Mutating a nanobody against a Pithovirus transmembrane protein

The target is a transmembrane protein from Pithoviruses, possibly one domain of it: MSCGPKPTATLSQARELAYKLGINLEFISLQEWRKAIETELEHWETVRCSLLSASMIARDHIEEFPNYYEELEKMEDRLRKQWN

The starting nanobody, numbered sequentially like the target: EVQLVESGGGLVQPGGSLRLSCAASGRTDSLKLMAWFRQAPGQEREFVAGITLIGDRTLYADSVRGRFTNSRDNSKNTLYLQMNSLRAEDTAVYYCAATRGSFLINVRRPENYDYWGQGTLVTVSS

Backbone model:
């Protein structure tokens, strides 16, 4: 069965997911954490319709490179400008 | 095995400045976070400042924000703490700490740090 349309992640959901995962949002902000989750939701079928699984992937990336999603956004912005 | 050695402590007047150094040596390749803690007599160790070793993200205790700055030497595992506008309440032994653990847990708790230096004394007095 298909997962349906990709959801968004609200600040409230992101806060709840940080709590579930035992994450203290001090070196990264809640807004950065929410955006990281939303980025992984681009793979919604792959995470088997699981917001928690998407959040775990986001956490793993941030644990390796605290600036991961910031750099990813910069790279994607450069690529979009080339395309346009 | 990681060894941390602090230096740069001393006596300074209120409003003065000091720069502390913490040199990390040994098996430092997977350290994730370094931090400064301080302890005044009769007090518990208190978090001062932290920095991620990839991305150089910094975190400061409210009592030092705007006065203290963490930084690192890019070519060495050396953490610096620039302390400006020093006050009497900044008097303490300053400890460098490091961990291979997560920077996404409560990083202000000393119990979450694996490695500790011996400390360097900072005295702020007229």
């Amino acid at each position: 069965m298909s997962c349906g349309p990709k959801p968004t992640a609200t600040l409230s959901q992101a806060r709840e997911l940080a709590y579930k995962l035992g994450i203290n949002l001090e070196f990264i902000s809640l807004q950065e954490w929410r955006k990281a989750i939303e980025t992984e939701l681009e793979h919604w079928e792959t995470v088997r319709c699981s917001l928690l699984s998407a959040s775990m992937i986001a956490r793993d990336h941030i644990e390796e490179f605290p600036n991961y999603y910031e750099e990813l956004e910069k790279m994607e912005d450069r690529l979009r400008k080339q395309w346009n | 095995e990681v060894q941390l050695v602090e230096s740069g402590g001393g006596l300074v007047q209120p409003g003065g400045s000091l720069r502390l150094s913490c040199a990390a040596s040994g098996r430092t390749d997977s350290l994730k976070l370094m931090a400064w803690f301080r302890q005044a007599p009769g007090q518990e160790r208190e978090f001062v400042a932290g920095i991620t070793l990839i991305g150089d993200r910094t975190l400061y205790a409210d009592s030092v924000r705007g006065r203290f700055t963490n930084s690192r030497d890019n070519s060495k595992n050396t953490l610096y703490l620039q302390m400006n506008s020093l006050r009497a309440e900044d008097t303490a032994v300053y400890y460098c700490a490091a961990t291979r653990g997560s920077f996404l847990i409560n990083v202000r708790r000393p119990e979450n740090y694996d490695y500790w230096g011996q400390g360097t004394l900072v005295t702020v007095s007229s």

All structures here are computer models, and all binding outcomes are predicted from them rather than measured.

Problem: What happens on mutating the nanobody's threonine 52 to arginine, isoleucine 54 to valine, leucine 104 to phenylalanine and arginine 108 to lysine?

Solution: The mutant is predicted to bind far worse and cannot be placed reliably. Originally, Thr52 and Ile54 in CDR2 rest against target Pro66. In CDR3, Leu104 nestles among target Ile23, Ile28 and Ile62, and Arg108 pairs with target Glu26. Larger side chains at 52 and 104 may not fit.

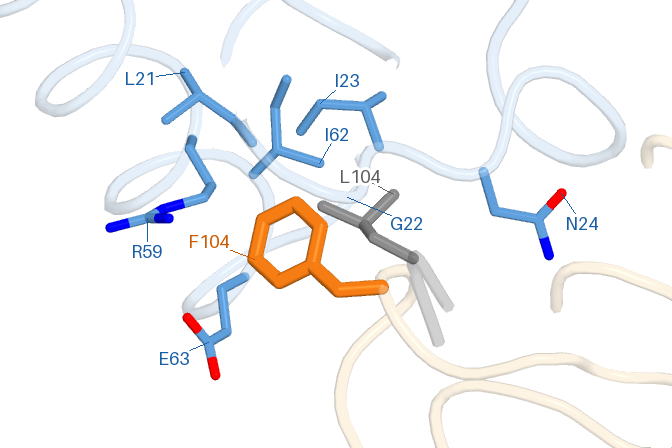
Leucine 104 to phenylalanine near target Ile23, Asn24 and Ile62, with the old side chain gray, the new one orange and the target blue. Dashes in these pictures mark polar contacts in a single prediction; the text follows the consensus of the predictions, so the two can differ.

Problem: What about arginine 57 to asparagine with phenylalanine 103 to lysine?

Solution: These are predicted to be very harmful, and the binding mode becomes uncertain. The starting Arg57 forms salt bridges with target Glu32 and Glu70, while Phe103 lies against target Phe27, Ile62, Glu63 and Pro66. Asparagine lacks the charge and reach for the first job, and lysine lacks a ring for the second.

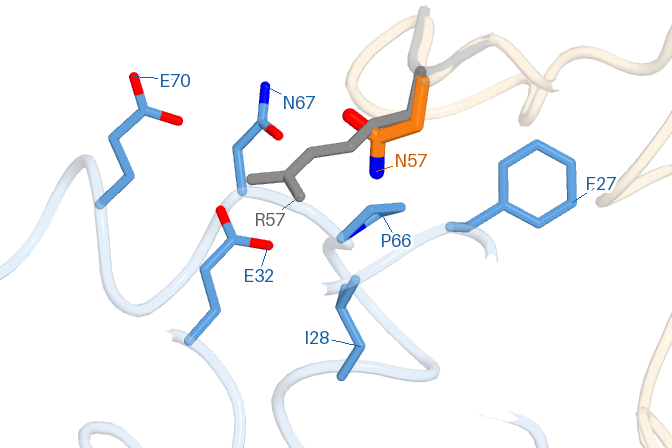
Arginine 57 to asparagine, overlaid on the earlier pose, near target Glu32 and Glu70.

Problem: How does CDR3 take arginine 100 to glutamate, asparagine 106 to proline, valine 107 to threonine and arginine 108 to aspartate?

Solution: The set is predicted to weaken binding sharply, leaving no dependable model. One plausible cause is Asp108, which puts a negative charge where arginine attracts target Glu26. Threonine also brings a hydroxyl to where Val107 meets target Phe27.

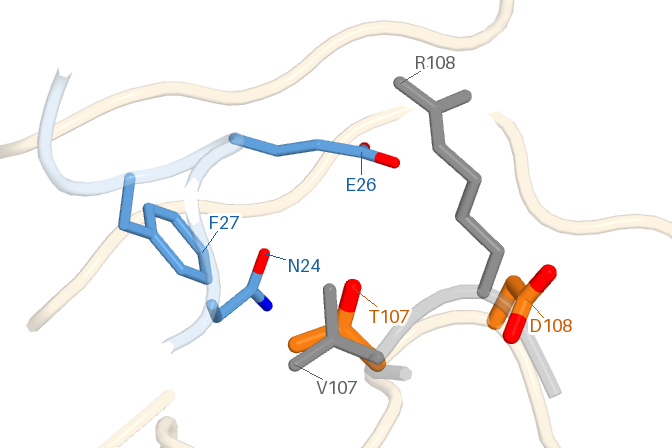
Valine 107 to threonine and arginine 108 to aspartate near target Glu26 and Phe27.

Problem: What comes of arginine 57 to phenylalanine with isoleucine 105 to leucine?

Solution: The mutant is predicted to bind much worse, with its placement unresolved. Ile105 only grazes the target, so suspicion falls on position 57. A phenyl ring cannot replace arginine's salt bridges or its hydrogen bond to the target's Phe27 backbone.

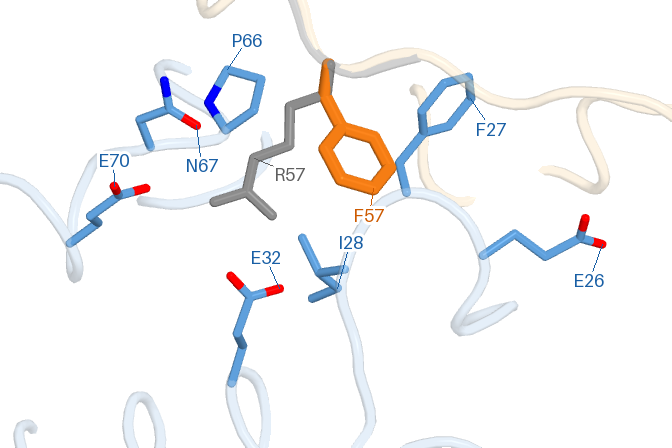
Arginine 57 to phenylalanine, overlaid on the earlier pose, near target Phe27, Glu32 and Glu70.

Problem: How about glycine 50 to leucine, glycine 55 to proline, leucine 59 to tyrosine and phenylalanine 103 to lysine?

Solution: Together they are predicted to diminish binding greatly, and no trustworthy complex emerges. Gly50 and Leu59 both border target Phe27, where extra bulk could crowd the ring. Proline may also distort CDR2, and the aromatic contact at 103 is again removed.

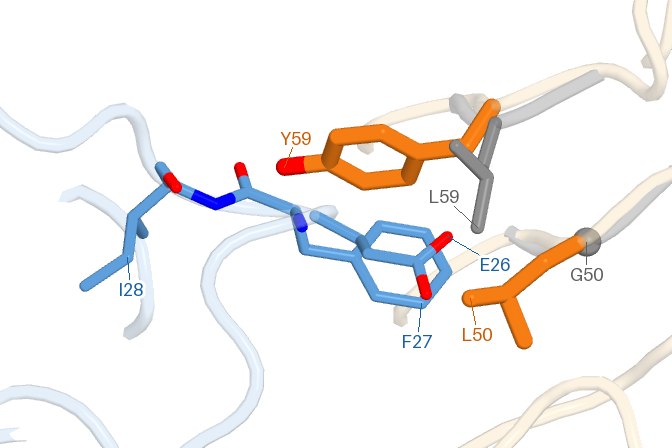
Leucine 59 to tyrosine and glycine 50 to leucine, overlaid on the earlier pose, near target Glu26 and Phe27.

Problem: What follows from threonine 58 to glutamine with valine 107 to alanine?

Solution: The pair is predicted to strengthen binding, and this mutant becomes the working design. Ala107 still touches target Phe27, and position 58 stays peripheral. Leu104 gains a further hydrogen bond to target Asn24, while Phe103 loses contact with target Phe27 and Ile62. The smaller alanine may let CDR3 settle differently, though neither mutation is tested alone.

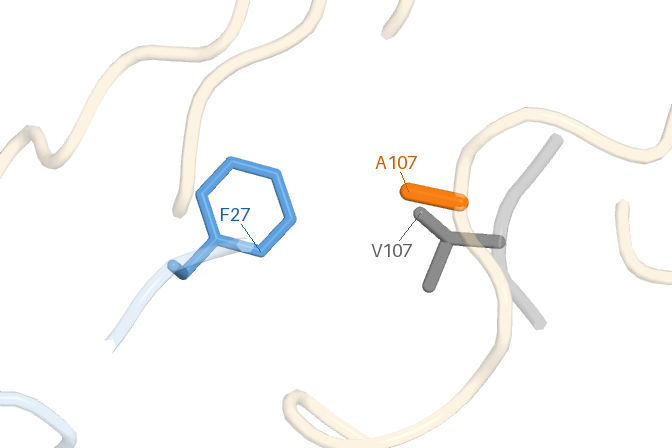
Valine 107 to alanine beside target Phe27.

Problem: What is the effect of phenylalanine 103 to leucine with leucine 104 to isoleucine?

Solution: The mutant is predicted to bind far worse. Leu103 keeps target Pro66 but no longer lies against Glu63. Ile104 gives up target Ile23, Ile62 and the hydrogen bonds to Asn24, touching Gly22 instead. Isoleucine branches closer to the backbone than leucine, which may spoil the fit despite their equal size.

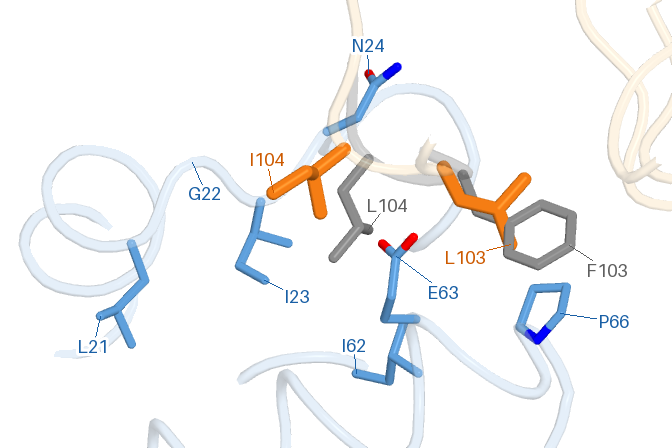
Phenylalanine 103 to leucine and leucine 104 to isoleucine near target Gly22, Asn24, Ile62 and Pro66.

Problem: Where do leucine 33 to tyrosine, threonine 52 to isoleucine, glycine 101 to arginine and asparagine 106 to histidine lead?

Solution: They are predicted to be strongly harmful, with no reliable docking. Leu33 in CDR1 and Thr52 already touch target Phe27, so enlarging both could crowd it. Arginine may also restrict the loop where Gly101 skirts target Glu63.

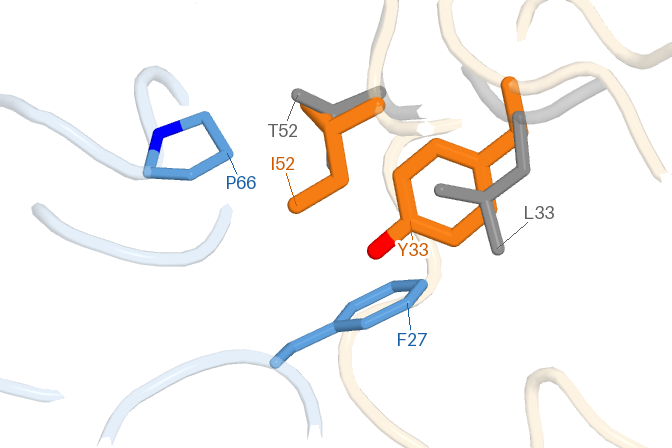
Leucine 33 to tyrosine and threonine 52 to isoleucine near target Phe27 and Pro66.

Problem: How does the design fare with leucine 53 to serine and asparagine 106 to phenylalanine?

Solution: It is predicted to bind much worse, and its position is uncertain. Leu53 has no lasting target contact and Asn106 only brushes target Asn24 and Glu26, so the contacts do not explain the loss.

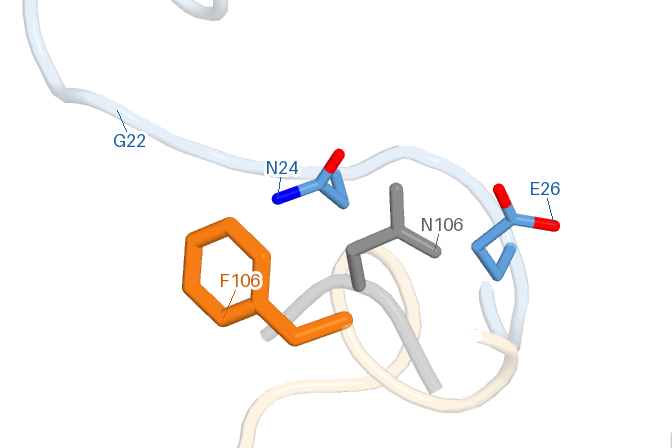
Asparagine 106 to phenylalanine, overlaid on the earlier pose, near target Asn24 and Glu26.

Problem: What does leucine 33 to isoleucine do?

Solution: It is predicted to boost binding and joins the working design. Both side chains touch target Phe27, so the contacts offer no clear reason. Isoleucine may simply match the ring's surface more closely.

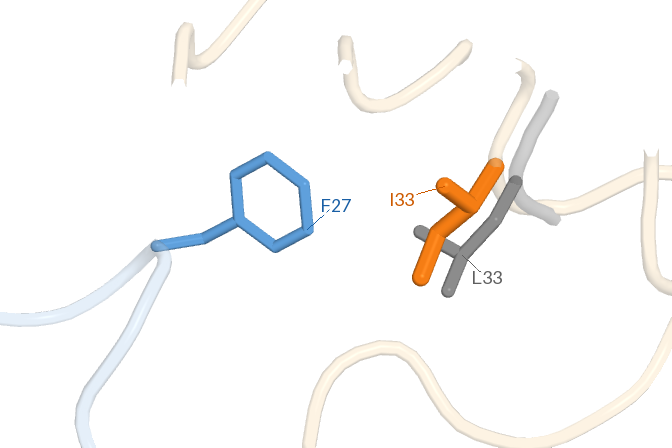
Leucine 33 to isoleucine beside target Phe27.

Problem: What about aspartate 56 to glycine, threonine 99 to isoleucine, arginine 100 to aspartate and phenylalanine 103 to tyrosine?

Solution: The combination is predicted to be helpful, and all four enter the working design. Only position 103 steadily touches the target: tyrosine keeps a ring against Glu63 and Pro66, with a backbone hydrogen bond to Glu63. The nanobody's Lys32 now hydrogen-bonds to the target's Glu63 backbone, and Arg57 and Leu104 reach target Ile28, although Leu104 loses its extra bond to Asn24. No single mutation can claim the gain.

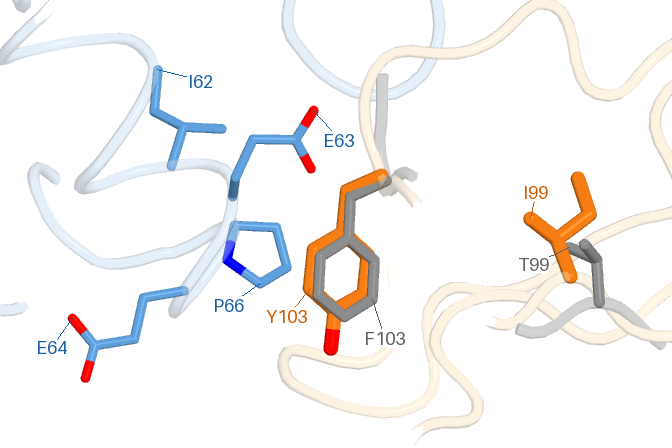
Phenylalanine 103 to tyrosine and threonine 99 to isoleucine, with target Glu63 and Pro66.

Problem: What results from isoleucine 33 to proline, tyrosine 103 to phenylalanine, asparagine 106 to phenylalanine and alanine 107 to threonine?

Solution: The mutant is predicted to bind far worse and finds no convincing orientation. Phe103 served in earlier working designs, making the other changes likelier causes. Pro33 and Thr107 both alter contacts with target Phe27, and proline may strain the backbone.

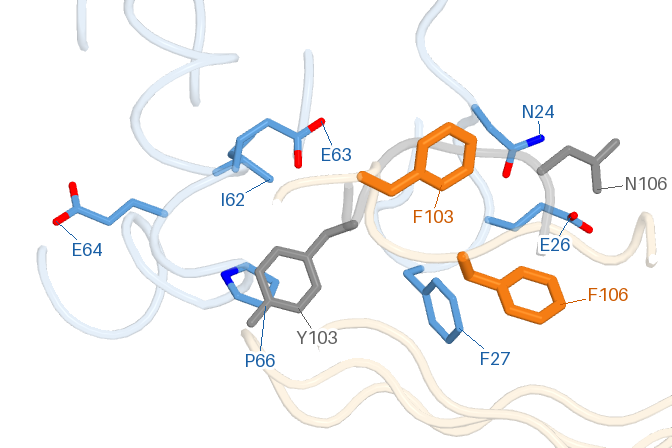
Tyrosine 103 and asparagine 106 each to phenylalanine, overlaid on the earlier pose, near target Asn24, Glu63 and Pro66.

Problem: How do arginine 57 to methionine and isoleucine 105 to asparagine fare?

Solution: They are predicted to weaken binding greatly. Met57 touches target Phe27, Pro66 and Asn67, but the salt bridges to Glu32 and Glu70 and the hydrogen bond to Phe27 vanish. A new backbone hydrogen bond between Asn105 and target Asn24 apparently cannot compensate.

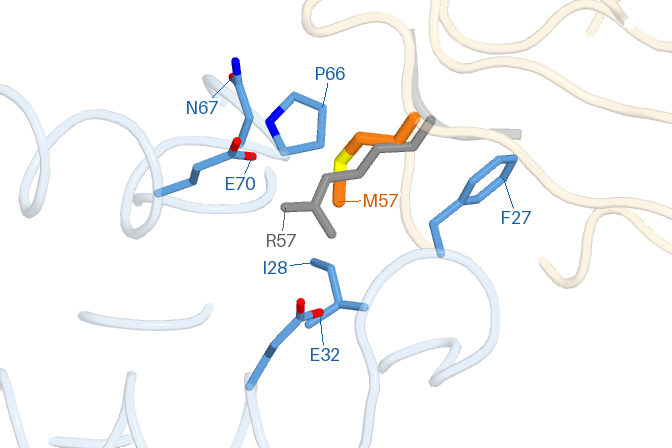
Arginine 57 to methionine near target Phe27, Glu32 and Glu70.

Problem: And arginine 57 to isoleucine alone?

Solution: This is predicted to be very harmful. Isoleucine makes the same contacts as methionine and forfeits the same polar bonds, while Leu104 slips off target Ile28. With the mutation isolated, the inference is firmer: this acidic patch favors arginine's charged tip over hydrophobic contact alone.

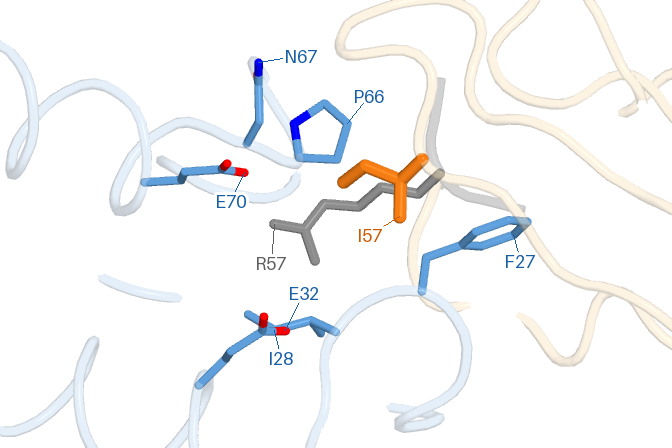
Arginine 57 to isoleucine near target Glu32, Pro66 and Glu70.

Problem: What happens with isoleucine 105 to tryptophan?

Solution: It is predicted to diminish binding, though less severely. Like isoleucine, tryptophan only skims target Asn24. Neighboring Asn106 gains contact there, but Leu104 leaves target Ile28 and Lys32 loses its hydrogen bond to target Glu63, suggesting that the bulk shifts the interface.

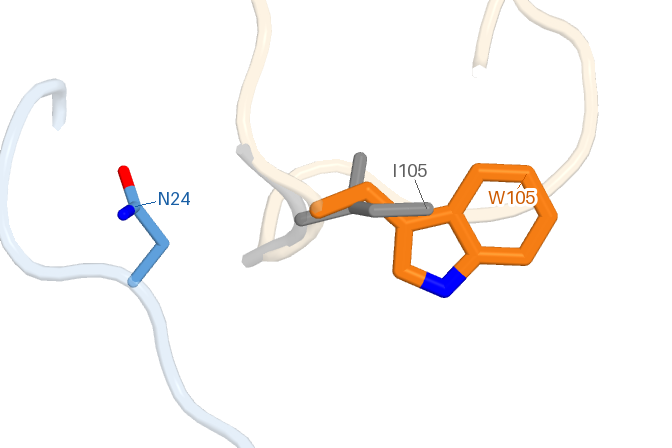
Isoleucine 105 to tryptophan near target Asn24.

Problem: What comes of leucine 59 to aspartate with alanine 107 to isoleucine?

Solution: The mutant is predicted to bind much worse. Both positions still touch target Phe27, but Asp59 sits close to target Glu26, and the like charges probably repel. The nanobody's Arg65 gains a salt bridge to Glu26, while Lys32 and Tyr103 lose contacts with target Glu63.

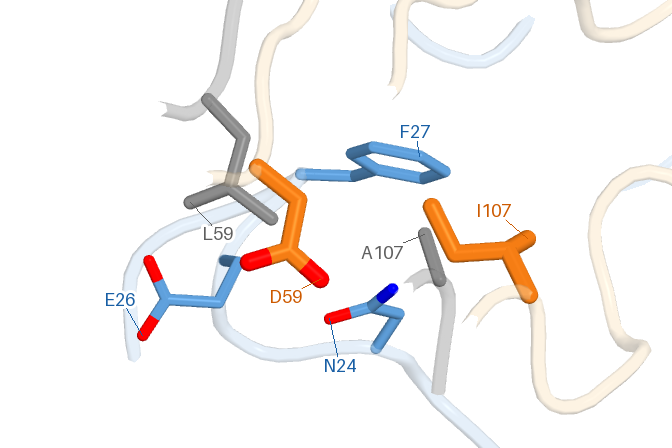
Leucine 59 to aspartate and alanine 107 to isoleucine near target Glu26 and Phe27.

Problem: What about arginine 57 to tryptophan, leucine 104 to phenylalanine, asparagine 106 to glutamate and alanine 107 to isoleucine?

Solution: These are predicted to be highly harmful, leaving the complex poorly defined. Trp57 cannot form arginine's salt bridges, Phe104 may overfill leucine's niche, and Glu106 brings negative charge toward target Glu26. Their separate effects are unknown.

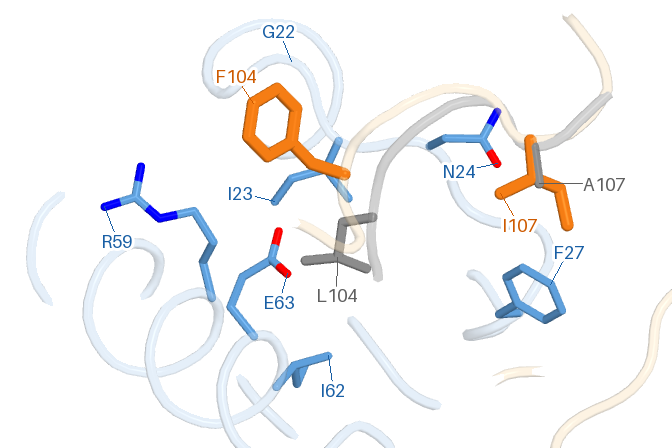
Leucine 104 to phenylalanine and alanine 107 to isoleucine, overlaid on the earlier pose, near target Ile23, Phe27 and Ile62.

The best design carries Ile33, Gly56, Gln58, Ile99, Asp100, Tyr103 and Ala107. It has a confidently modeled interface and is predicted to bind far better than the starting nanobody: EVQLVESGGGLVQPGGSLRLSCAASGRTDSLKIMAWFRQAPGQEREFVAGITLIGGRQLYADSVRGRFTNSRDNSKNTLYLQMNSLRAEDTAVYYCAAIDGSYLINARRPENYDYWGQGTLVTVSS

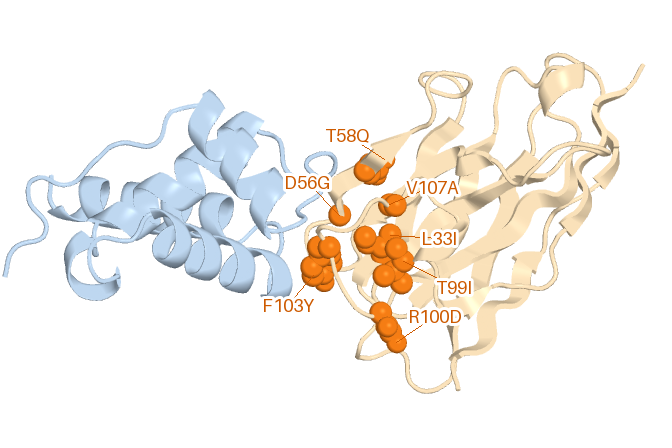
The final complex, with the target pale blue, the nanobody pale orange and the changed side chains as orange spheres.

The predictions favor a nanobody that surrounds the target's Phe27 and Pro66 with modest, uncharged side chains: Ile33, Thr52, Ile54, Leu59 and Ala107. In CDR3, they favor an aromatic ring at 103 against target Glu63 and Pro66, and leucine at 104, tucked among target Ile23, Ile28 and Ile62 with its backbone bonded to Asn24.

Around this core, the target's glutamates meet positive or polar partners. Arg57, with the clearest evidence, bridges Glu32 and Glu70; Arg108 pairs with Glu26; and Lys32 and Ser102 engage Glu63. The predictions argue against replacing Arg57 or putting tryptophan at 105. Less certainly, since these changes come in groups, they disfavor acidic residues near target Glu26, added bulk around target Phe27 and reshaping the side chain at 104.